# Varying an antibody Fv against Brenneria FlhE

The surface this antibody covers on FlhE, a flagellar protein from Brenneria, is a stretch of beta strands bordered by loops. The strands mix aromatic, aliphatic, polar and charged side chains, while the loops include glycines and basic residues.

Target sequence: MRKRFSGLDQYLHLPREVMALFLLFPVCGVQAEERSGSWSDEGKQWVLNQRGRPAVSPLFSVSEKLPQSARVTTVYWQYKLTRKALPSGLKVMLCTTIRCMDLRGGKGISQAFTGDWAGHDFYFSFSLPGKGAIKPPIRVLDSQLIVNYQY

Starting antibody: VH: QVQLVQSGAEVKKPGASVKVSCKASGYTFTDYAIHWVRQAPGQGLEWMGRIDLDYDDIKYAPRLQDRVTMTRDTSTSTVYMELSSLRSEDTAVYYCARDYFDLFYLPGQFEYWGQGTTVTVSS VL: DVVMTQSPLSLPVTLGQPASISCKSSQSLLLIKGKYLLNWFQQRPGQSPRRLIYKASNRDSGVPDRFSGSGSGTDFTLKISRVEAEDVGVYYCMQNIYITVTFGQGTRLEIK

This is the structural model for those sequences.
Amino acid sequence: MRKRFSGLDQYLHLPREVMALFLLFPVCGVQAEERSGSWSDEGKQWVLNQRGRPAVSPLFSVSEKLPQSARVTTVYWQYKLTRKALPSGLKVMLCTTIRCMDLRGGKGISQAFTGDWAGHDFYFSFSLPGKGAIKPPIRVLDSQLIVNYQY
Amino acid sequence: QVQLVQSGAEVKKPGASVKVSCKASGYTFTDYAIHWVRQAPGQGLEWMGRIDLDYDDIKYAPRLQDRVTMTRDTSTSTVYMELSSLRSEDTAVYYCARDYFDLFYLPGQFEYWGQGTTVTVSS
Amino acid sequence: DVVMTQSPLSLPVTLGQPASISCKSSQSLLLIKGKYLLNWFQQRPGQSPRRLIYKASNRDSGVPDRFSGSGSGTDFTLKISRVEAEDVGVYYCMQNIYITVTFGQGTRLEIK
Repeated sequence: MRKRFSGLDQYLHLPREVMALFLLFPVCGVQAEERSGSWSDEGKQWVLNQRGRPAVSPLFSVSEKLPQSARVTTVYWQYKLTRKALPSGLKVMLCTTIRCMDLRGGKGISQAFTGDWAGHDFYFSFSLPGKGAIKPPIRVLDSQLIVNYQY
Repeated sequence: QVQLVQSGAEVKKPGASVKVSCKASGYTFTDYAIHWVRQAPGQGLEWMGRIDLDYDDIKYAPRLQDRVTMTRDTSTSTVYMELSSLRSEDTAVYYCARDYFDLFYLPGQFEYWGQGTTVTVSS
Repeated sequence: DVVMTQSPLSLPVTLGQPASISCKSSQSLLLIKGKYLLNWFQQRPGQSPRRLIYKASNRDSGVPDRFSGSGSGTDFTLKISRVEAEDVGVYYCMQNIYITVTFGQGTRLEIK
């Protein structure tokens, strides 16, 4: 059965780079349909009441098991505070166990998690610099997260 | 009841600046974003940027980011767009449009537009 | 940036006949489970744009039922079942799911 290829080589005596082109051109008849999905979580509330200590949200989690092949494409995030304007120096991050990204504003879309496993838990981290109590405390309301993925 | 009323037409020379206003009424001003979109004569719509009024987040189109500035005056429910270093290709109608984003309800995306402001840049 | 490509760019149609406009995006417009952030606008001569369709297939209030939107992923269609004289204008698709907002080039609908 190995002689099948030597007969082909004899008629198609081609350089290595040309043989590589032949291997790149033929498309197998197997069609792989790209699959996508999403999960969301919402309604988490928490309080930032101390400067110099991050306030970490409850976990945002997928309700079903995802295969390891499910990879993040985009993440939508949104939160609202009891204040209309963001305090000066407020740092907001969206995190998994793998990475954090800094957030700007109260809502957005991110590709910072692209390629990560889509089944990770997410959380927000809020902090203000300095020391002492924040008066009145800042409450986080109406939090929302959508994780889009492909597999 | 929702209205976006823009300032009047402007005629400018190349190298000048123009500042267009968009006054909002009929809704809670700080709950939404305002986008700016322009349209050159006979051309399509070009997004210029947005200001998210809930937390003052501003994003500009990359092609315009060095020349465009968006500001707001909450006391008058007014958004401003300023375009500097004007060129003849900046001749266009400039629109403001209101935006609201929610995971499960999106009827507020660009549902309301201002009437447009014509800016003419000529030597 | 996400590129939005409309076809055709010029669409002459006989009164009473159907019209169809294609919009293709360079990236998926999926928001969540079968919901796509694709909007359609109509701009009549001398007027501001008017939204017709949101979330790919939802018709705005006051939009005639001869207008319908469909599609998924990256491929979307606006259909007019029976073109009327008042439908003359330019039609735009738009995405607002990514950092920058982008419009299609526009499709000019004319009565022939």

Every structure and binding outcome here is computed by a model, and none is measured. Numbering runs sequentially along each chain rather than following an antibody scheme. Each design is built on and compared with the parent sequence, meaning the best one so far.

## Light-chain L to K at position 31

This change puts a positive charge in place of a CDR-L1 leucine. The leucine's contacts are unknown, because the model cannot reliably place the starting antibody. According to the structural model, the change decreases binding. The variant's placement is also uncertain, so no contact explains the loss. Leucine stays.

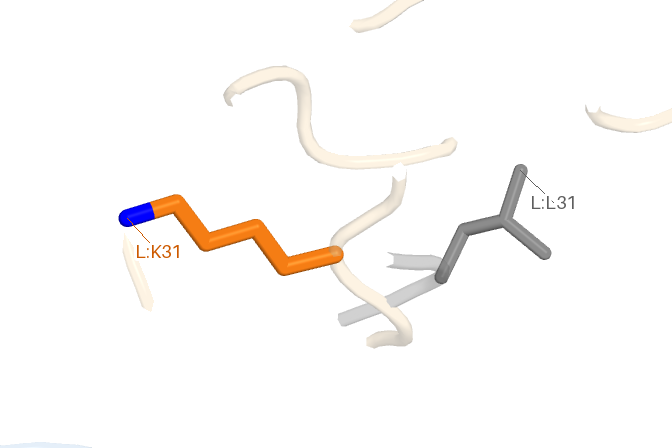
Light-chain L to K at position 31, with the old binder laid onto the new pose, old side chain gray and new orange; target residues, blue in close-ups, are too distant to appear. Dashes in these pictures mark polar contacts in a single prediction; the description keeps to bonds found in a majority of the models.

## Heavy-chain Y to D at position 55

A CDR-H2 tyrosine, its partners likewise unknown, becomes a small acid. The binder with this change is a weaker predicted hit than the parent sequence. Losing aromatic surface may be the cost, though there is no dependable structure to check this against. Tyrosine stays.

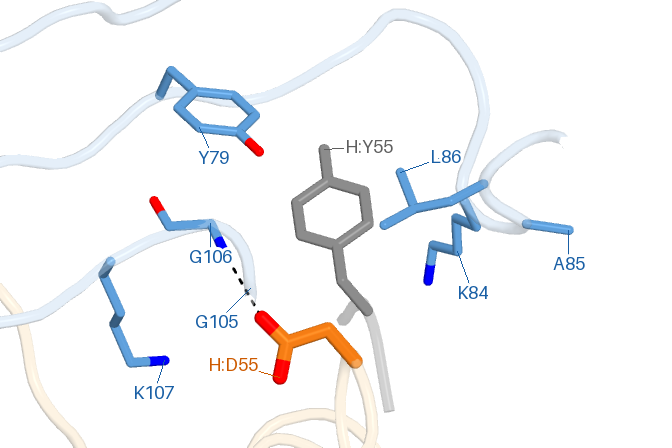
Heavy-chain Y to D at position 55, with nearby target residues including K84, L86 and G106.

## Heavy-chain F to R at position 104

Arginine replaces a CDR-H3 phenylalanine that has no assignable contacts. The computed verdict is improved binding, and this design becomes the parent sequence. The antibody now takes a defined position, with heavy-chain R104 forming salt bridges to target E42 and D142. A positive side chain probably complements this acidic patch as a neutral ring cannot.

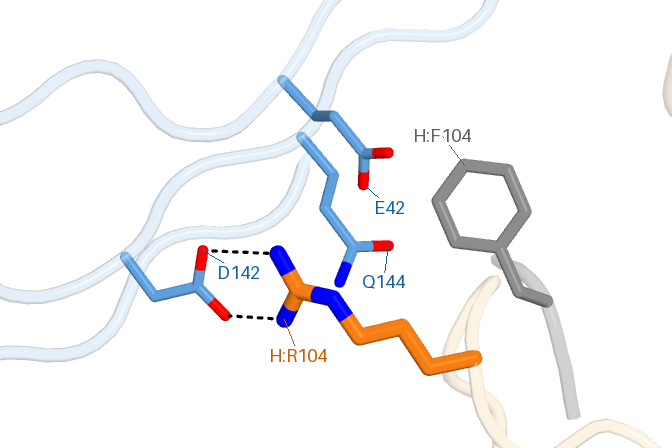
Heavy-chain F to R at position 104 beside target E42, D142 and Q144, with the old binder laid onto the new pose.

## Heavy-chain R to D at position 104

This change reverses the charge of the residue that pairs with target E42 and D142. As assessed by the model, the binder greatly underperforms the parent sequence. It can no longer be placed reliably, plausibly because aspartate loses the salt bridges and repels the target's acids. Arginine stays.

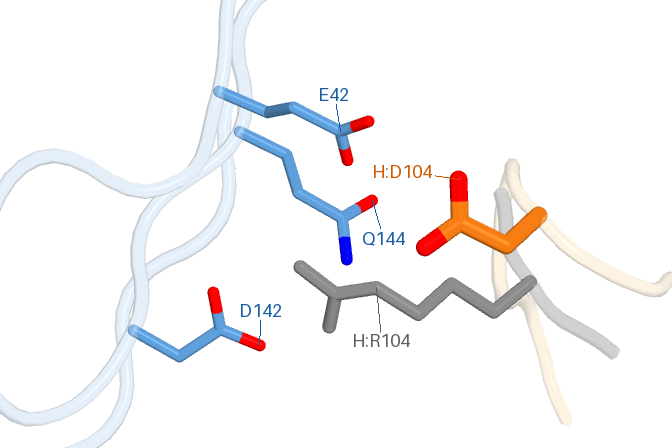
Heavy-chain R to D at position 104, laid onto the earlier pose near target E42, D142 and Q144.

## Light-chain I to Y at position 32

Tyrosine replaces a CDR-L1 isoleucine that only grazes target S38 and S40. Basically, the change leaves predicted binding about where it was. The tyrosine hydrogen-bonds to target S40 and rests against both S40 and I146, a reminder that added contacts need not bring a net gain. Isoleucine stays.

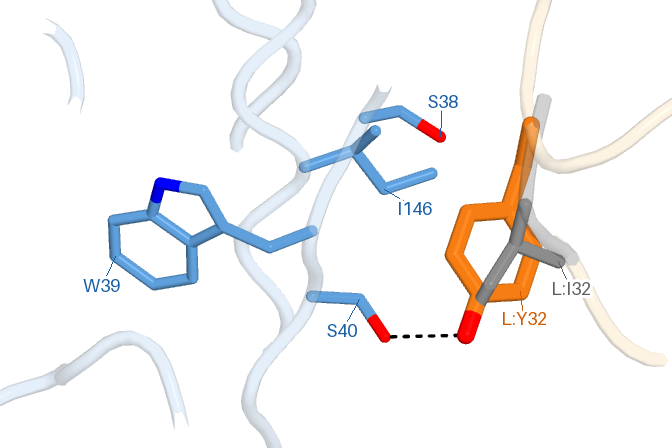
Light-chain I to Y at position 32, with target S38, W39, S40 and I146.

## Heavy-chain D to E at position 54 and light-chain I to E at position 99

Heavy-chain D54 in CDR-H2 brushes target K84 and K107, while light-chain I99 in CDR-L3 lies against target I109 and Q111. Following the change of both to glutamate, this binder is expected to bind more tightly, and both are carried forward.

Heavy-chain E54 forms a salt bridge with target K80, whereas light-chain E99 has no lasting contact. Glutamate's extra reach at position 54 is a plausible reason, but neither change is tested alone, so neither can take the credit.

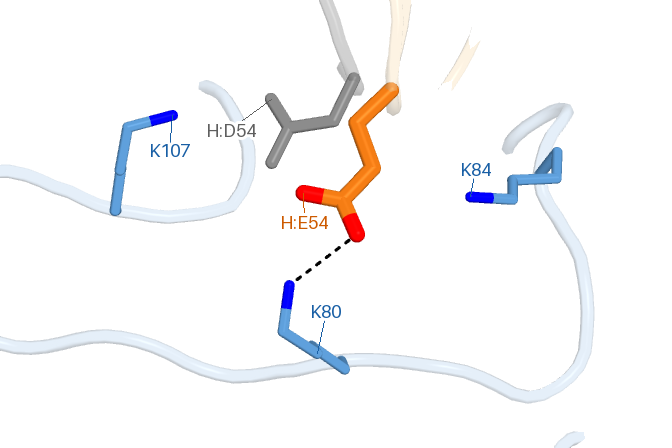
Heavy-chain D to E at position 54, with target K80, K84 and K107.

## Heavy-chain D to E at position 57 and R to F at position 104

Heavy-chain D57 sits against target R104 and G105, forming a salt bridge with that arginine. The antibody's own heavy-chain R104 pairs with target D142 and touches Q144. According to the structural model, changing them to glutamate and phenylalanine sharply decreases binding. No reliable placement remains. Losing the arginine is the likely cause, given the earlier single changes at that position, and neither change is kept.

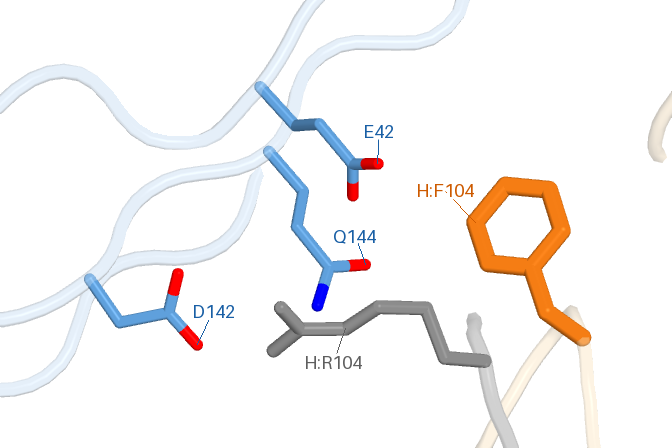
Heavy-chain R to F at position 104, laid onto the earlier pose near target E42, D142 and Q144.

## Heavy-chain D to K at position 31 and light-chain I to Y at position 32

Heavy-chain D31 in CDR-H1 forms a salt bridge with target K84, and light-chain I32 leans on target I146. The binder with lysine and tyrosine at these positions is a predicted hit comparable to the parent sequence, which stays.

The lysine finds no steady partner, while the tyrosine touches target S38 and I146. Heavy-chain Y55 shifts its hydrogen bond from the backbone of target L81 to that of Y79, and loses its packing against L81 and K84. The K84 salt bridge seems dispensable, although opposing effects could be cancelling.

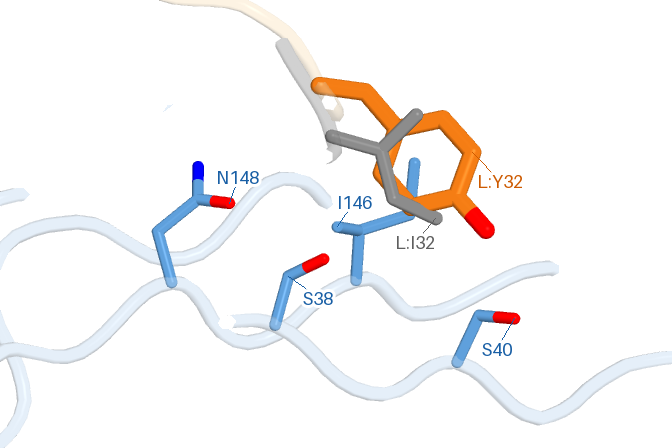
Light-chain I to Y at position 32, with target S38, S40, I146 and N148.

## Heavy-chain D to H at position 102

Histidine replaces a CDR-H3 aspartate that hydrogen-bonds to target Q144 and lies near another negative charge, target D142. The computed verdict is greatly reduced binding, so aspartate stays. The model finds no dependable arrangement for the variant. The ring may be unable to reproduce the aspartate's polar interactions.

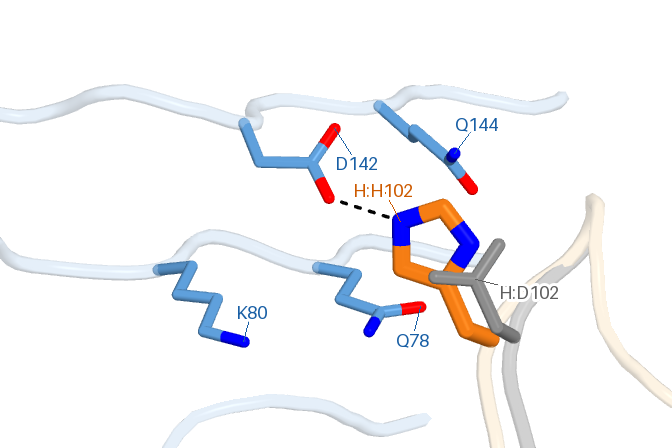
Heavy-chain D to H at position 102, with target Q78, K80, D142 and Q144.

## Heavy-chain D to N at position 102

Asparagine keeps nearly the same shape beside target Q144 and D142 but removes the charge. On computational assessment, the binder falls far short of the parent sequence, with its position again uncertain. Since both replacements fare badly, bulk alone is an unlikely explanation. The carboxylate itself seems to matter despite its acidic neighbour, and it is retained.

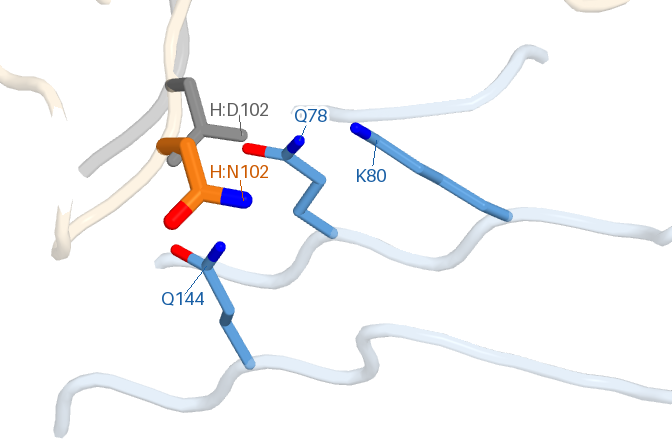
Heavy-chain D to N at position 102, with target Q78, K80 and Q144.

## Heavy-chain T to D at position 30 and R to F at position 104

Heavy-chain T30 skims target K84, while heavy-chain R104 engages target D142 and Q144. Basically, changing them to aspartate and phenylalanine pushes predicted binding steeply downward. The new contacts cannot be assigned, but an acid near target K84 apparently does not make up for the missing arginine. Both changes are dropped.

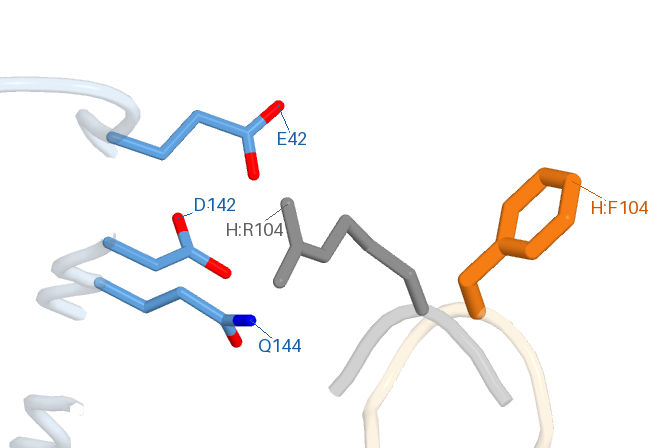
Heavy-chain R to F at position 104, overlaid on the earlier pose with target E42, D142 and Q144.

## Light-chain I to Y at position 32, on the current parent sequence

Light-chain I32, touching target I146, becomes tyrosine again, now as a lone change in the parent sequence that carries both new glutamates. Following this change, the binder is expected to bind about as tightly as before. The ring contacts target S38, S40 and I146 and its hydroxyl hydrogen-bonds to S40, while heavy-chain Y55 loses its packing against target L81. The position appears to accept either residue, and isoleucine stays.

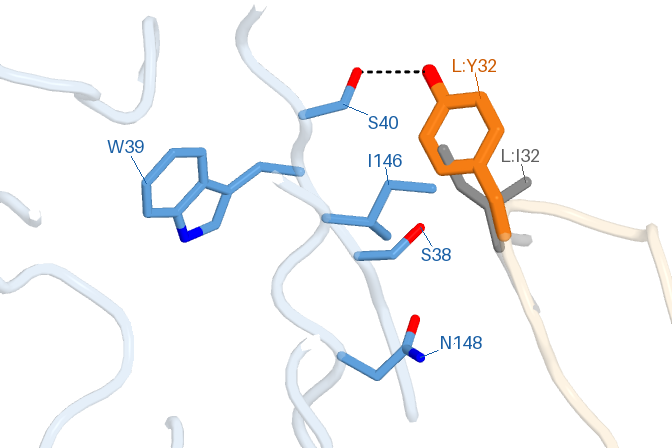
Light-chain I to Y at position 32, with target S38, W39, S40, I146 and N148.

## Light-chain S to P at position 28

Proline replaces a CDR-L1 serine that makes no persistent contact with the target. According to the structural model, this decreases binding, so serine stays.

Proline has no steady contact either, but the heavy chain shifts. Its D52 loses a salt bridge to target K107, its F101 gains a backbone hydrogen bond to that lysine, and its Y55 leaves target L81 for the backbone of Y79. Proline may constrain the loop unfavourably, though the contacts give no direct explanation.

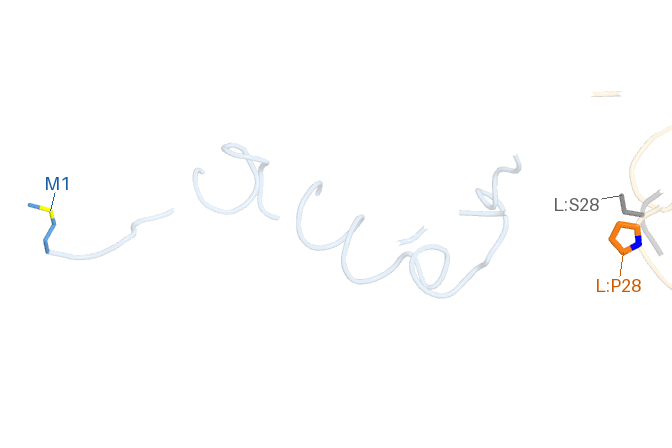
Light-chain S to P at position 28, with target M1.

## Heavy-chain Y to D at position 55 and R to F at position 104

Heavy-chain Y55 hydrogen-bonds to the backbone of target L81 and nestles among L81, K84, L86 and G106. Heavy-chain R104 meets target D142 and Q144. The binder with aspartate and phenylalanine in their places is a far weaker predicted hit and is set aside. It has no trustworthy placement, but the result agrees with the earlier single comparisons, which favour tyrosine and arginine.

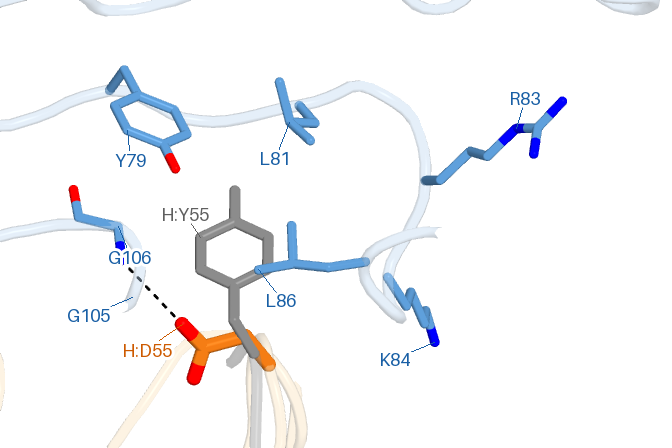
Heavy-chain Y to D at position 55, with target residues including L81, K84, L86 and G106.

## Light-chain I to N at position 97

A CDR-L3 isoleucine resting against target I109 becomes a polar asparagine. The computed verdict is greatly improved binding, and this design becomes the parent sequence.

Asparagine touches the same target residue, so the local contact does not explain the gain. Elsewhere, target K107 trades its salt bridge with heavy-chain D52 for one with E54, and gains a hydrogen bond with the backbone of heavy-chain F101. Heavy-chain Y55 shifts its packing from target L81 to A85, and heavy-chain D31 loses its bridge to target K84. Asparagine may act indirectly, by letting the loops seat differently.

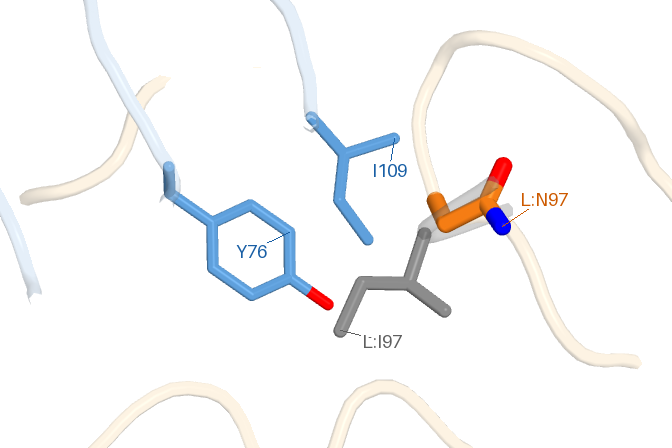
Light-chain I to N at position 97, with target Y76 and I109.

## Heavy-chain Y to N at position 100 and light-chain E to L at position 99

Heavy-chain Y100 has no stable target contact, and light-chain E99 now lies against target I109. Assessed with asparagine and leucine in their places, the modelled binder performs like the parent sequence, and neither change is kept.

The asparagine remains unengaged, and the leucine still touches target I109. Among the shifts elsewhere, heavy-chain D31 regains its salt bridge to target K84 while heavy-chain E54 loses its own to target K107. Both positions may be tolerant, or the effects may offset each other.

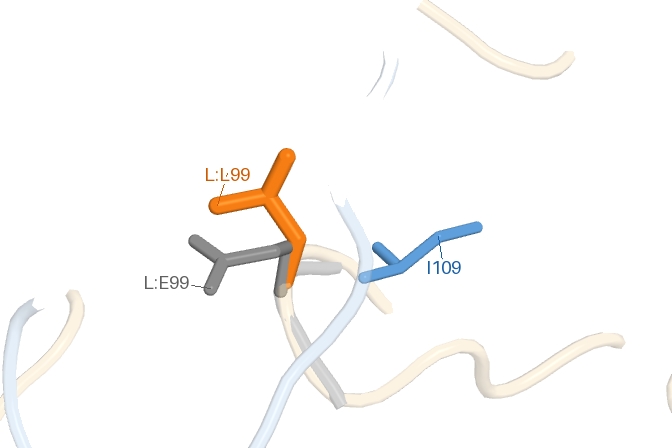
Light-chain E to L at position 99 beside target I109, with the old binder laid onto the new pose.

## Heavy-chain D to E at position 57

This change lengthens the CDR-H2 acid that forms a salt bridge with target R104 and touches G105. Basically, it pushes predicted binding upward, and it is carried forward.

Glutamate lies along target R104 and G105 without the salt bridge. Heavy-chain D31 pairs with target K84, and the backbone of light-chain K33 hydrogen-bonds to target S38. Meanwhile, heavy-chain K59 approaches the like-charged target R104, and some contacts lapse, including the bridge from heavy-chain E54 to target K107. A better overall fit is possible, but these mixed shifts give no clear reason. Any benefit was hidden when this change came paired with the loss of heavy-chain R104.

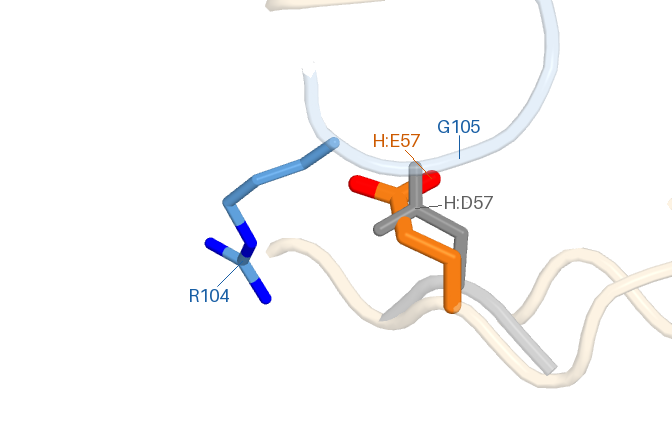
Heavy-chain D to E at position 57 beside target R104 and G105, with the old binder laid onto the new pose.

## The resulting sequence

This last design is the best of the series, and it is predicted to bind far better than the start. It differs by heavy-chain E54, E57 and R104 and light-chain N97 and E99.

Final antibody: VH: QVQLVQSGAEVKKPGASVKVSCKASGYTFTDYAIHWVRQAPGQGLEWMGRIDLEYDEIKYAPRLQDRVTMTRDTSTSTVYMELSSLRSEDTAVYYCARDYFDLRYLPGQFEYWGQGTTVTVSS VL: DVVMTQSPLSLPVTLGQPASISCKSSQSLLLIKGKYLLNWFQQRPGQSPRRLIYKASNRDSGVPDRFSGSGSGTDFTLKISRVEAEDVGVYYCMQNNYETVTFGQGTRLEIK

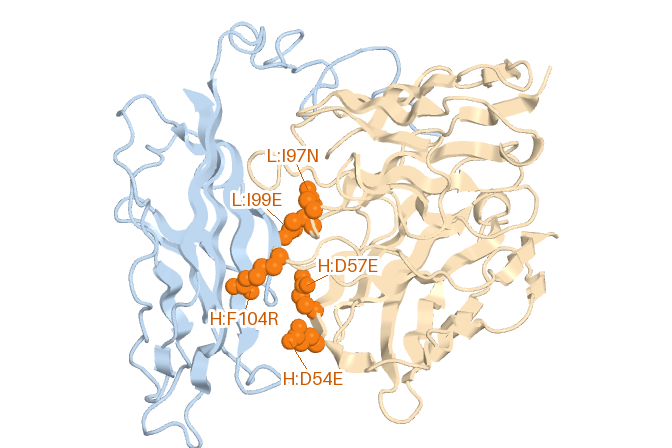
The whole final complex, with the target pale blue, the binder pale orange and the side chains that differ from the start as orange spheres.

## What this target wants from a binder

The predictions favour a CDR-H3 matched to the target's strands. Heavy-chain R104 supplies a long positive side chain for target E42 and D142. Heavy-chain position 102 prefers aspartate, which hydrogen-bonds to target Q78 in the final model. Between them, heavy-chain L103 lies across target Y76, W77, Q78, Q144 and I146, though it is never varied.

In CDR-H2, the predictions favour heavy-chain Y55 against target K84, L86 and G106, with a hydrogen bond to the L81 backbone. Glutamates flank it: heavy-chain E57 along target R104, and heavy-chain E54 reaching target K80, although the latter's separate contribution is untested.

On the light chain, they favour L31 against target Y76 and I146, and strongly favour asparagine over isoleucine at position 97, beside target I109. Light-chain position 32 accepts isoleucine or tyrosine, and position 99 may be permissive too.

The changes to avoid, by these predictions, are phenylalanine or aspartate at heavy-chain 104, histidine or asparagine at heavy-chain 102, aspartate at heavy-chain 55, lysine at light-chain 31 and proline at light-chain 28.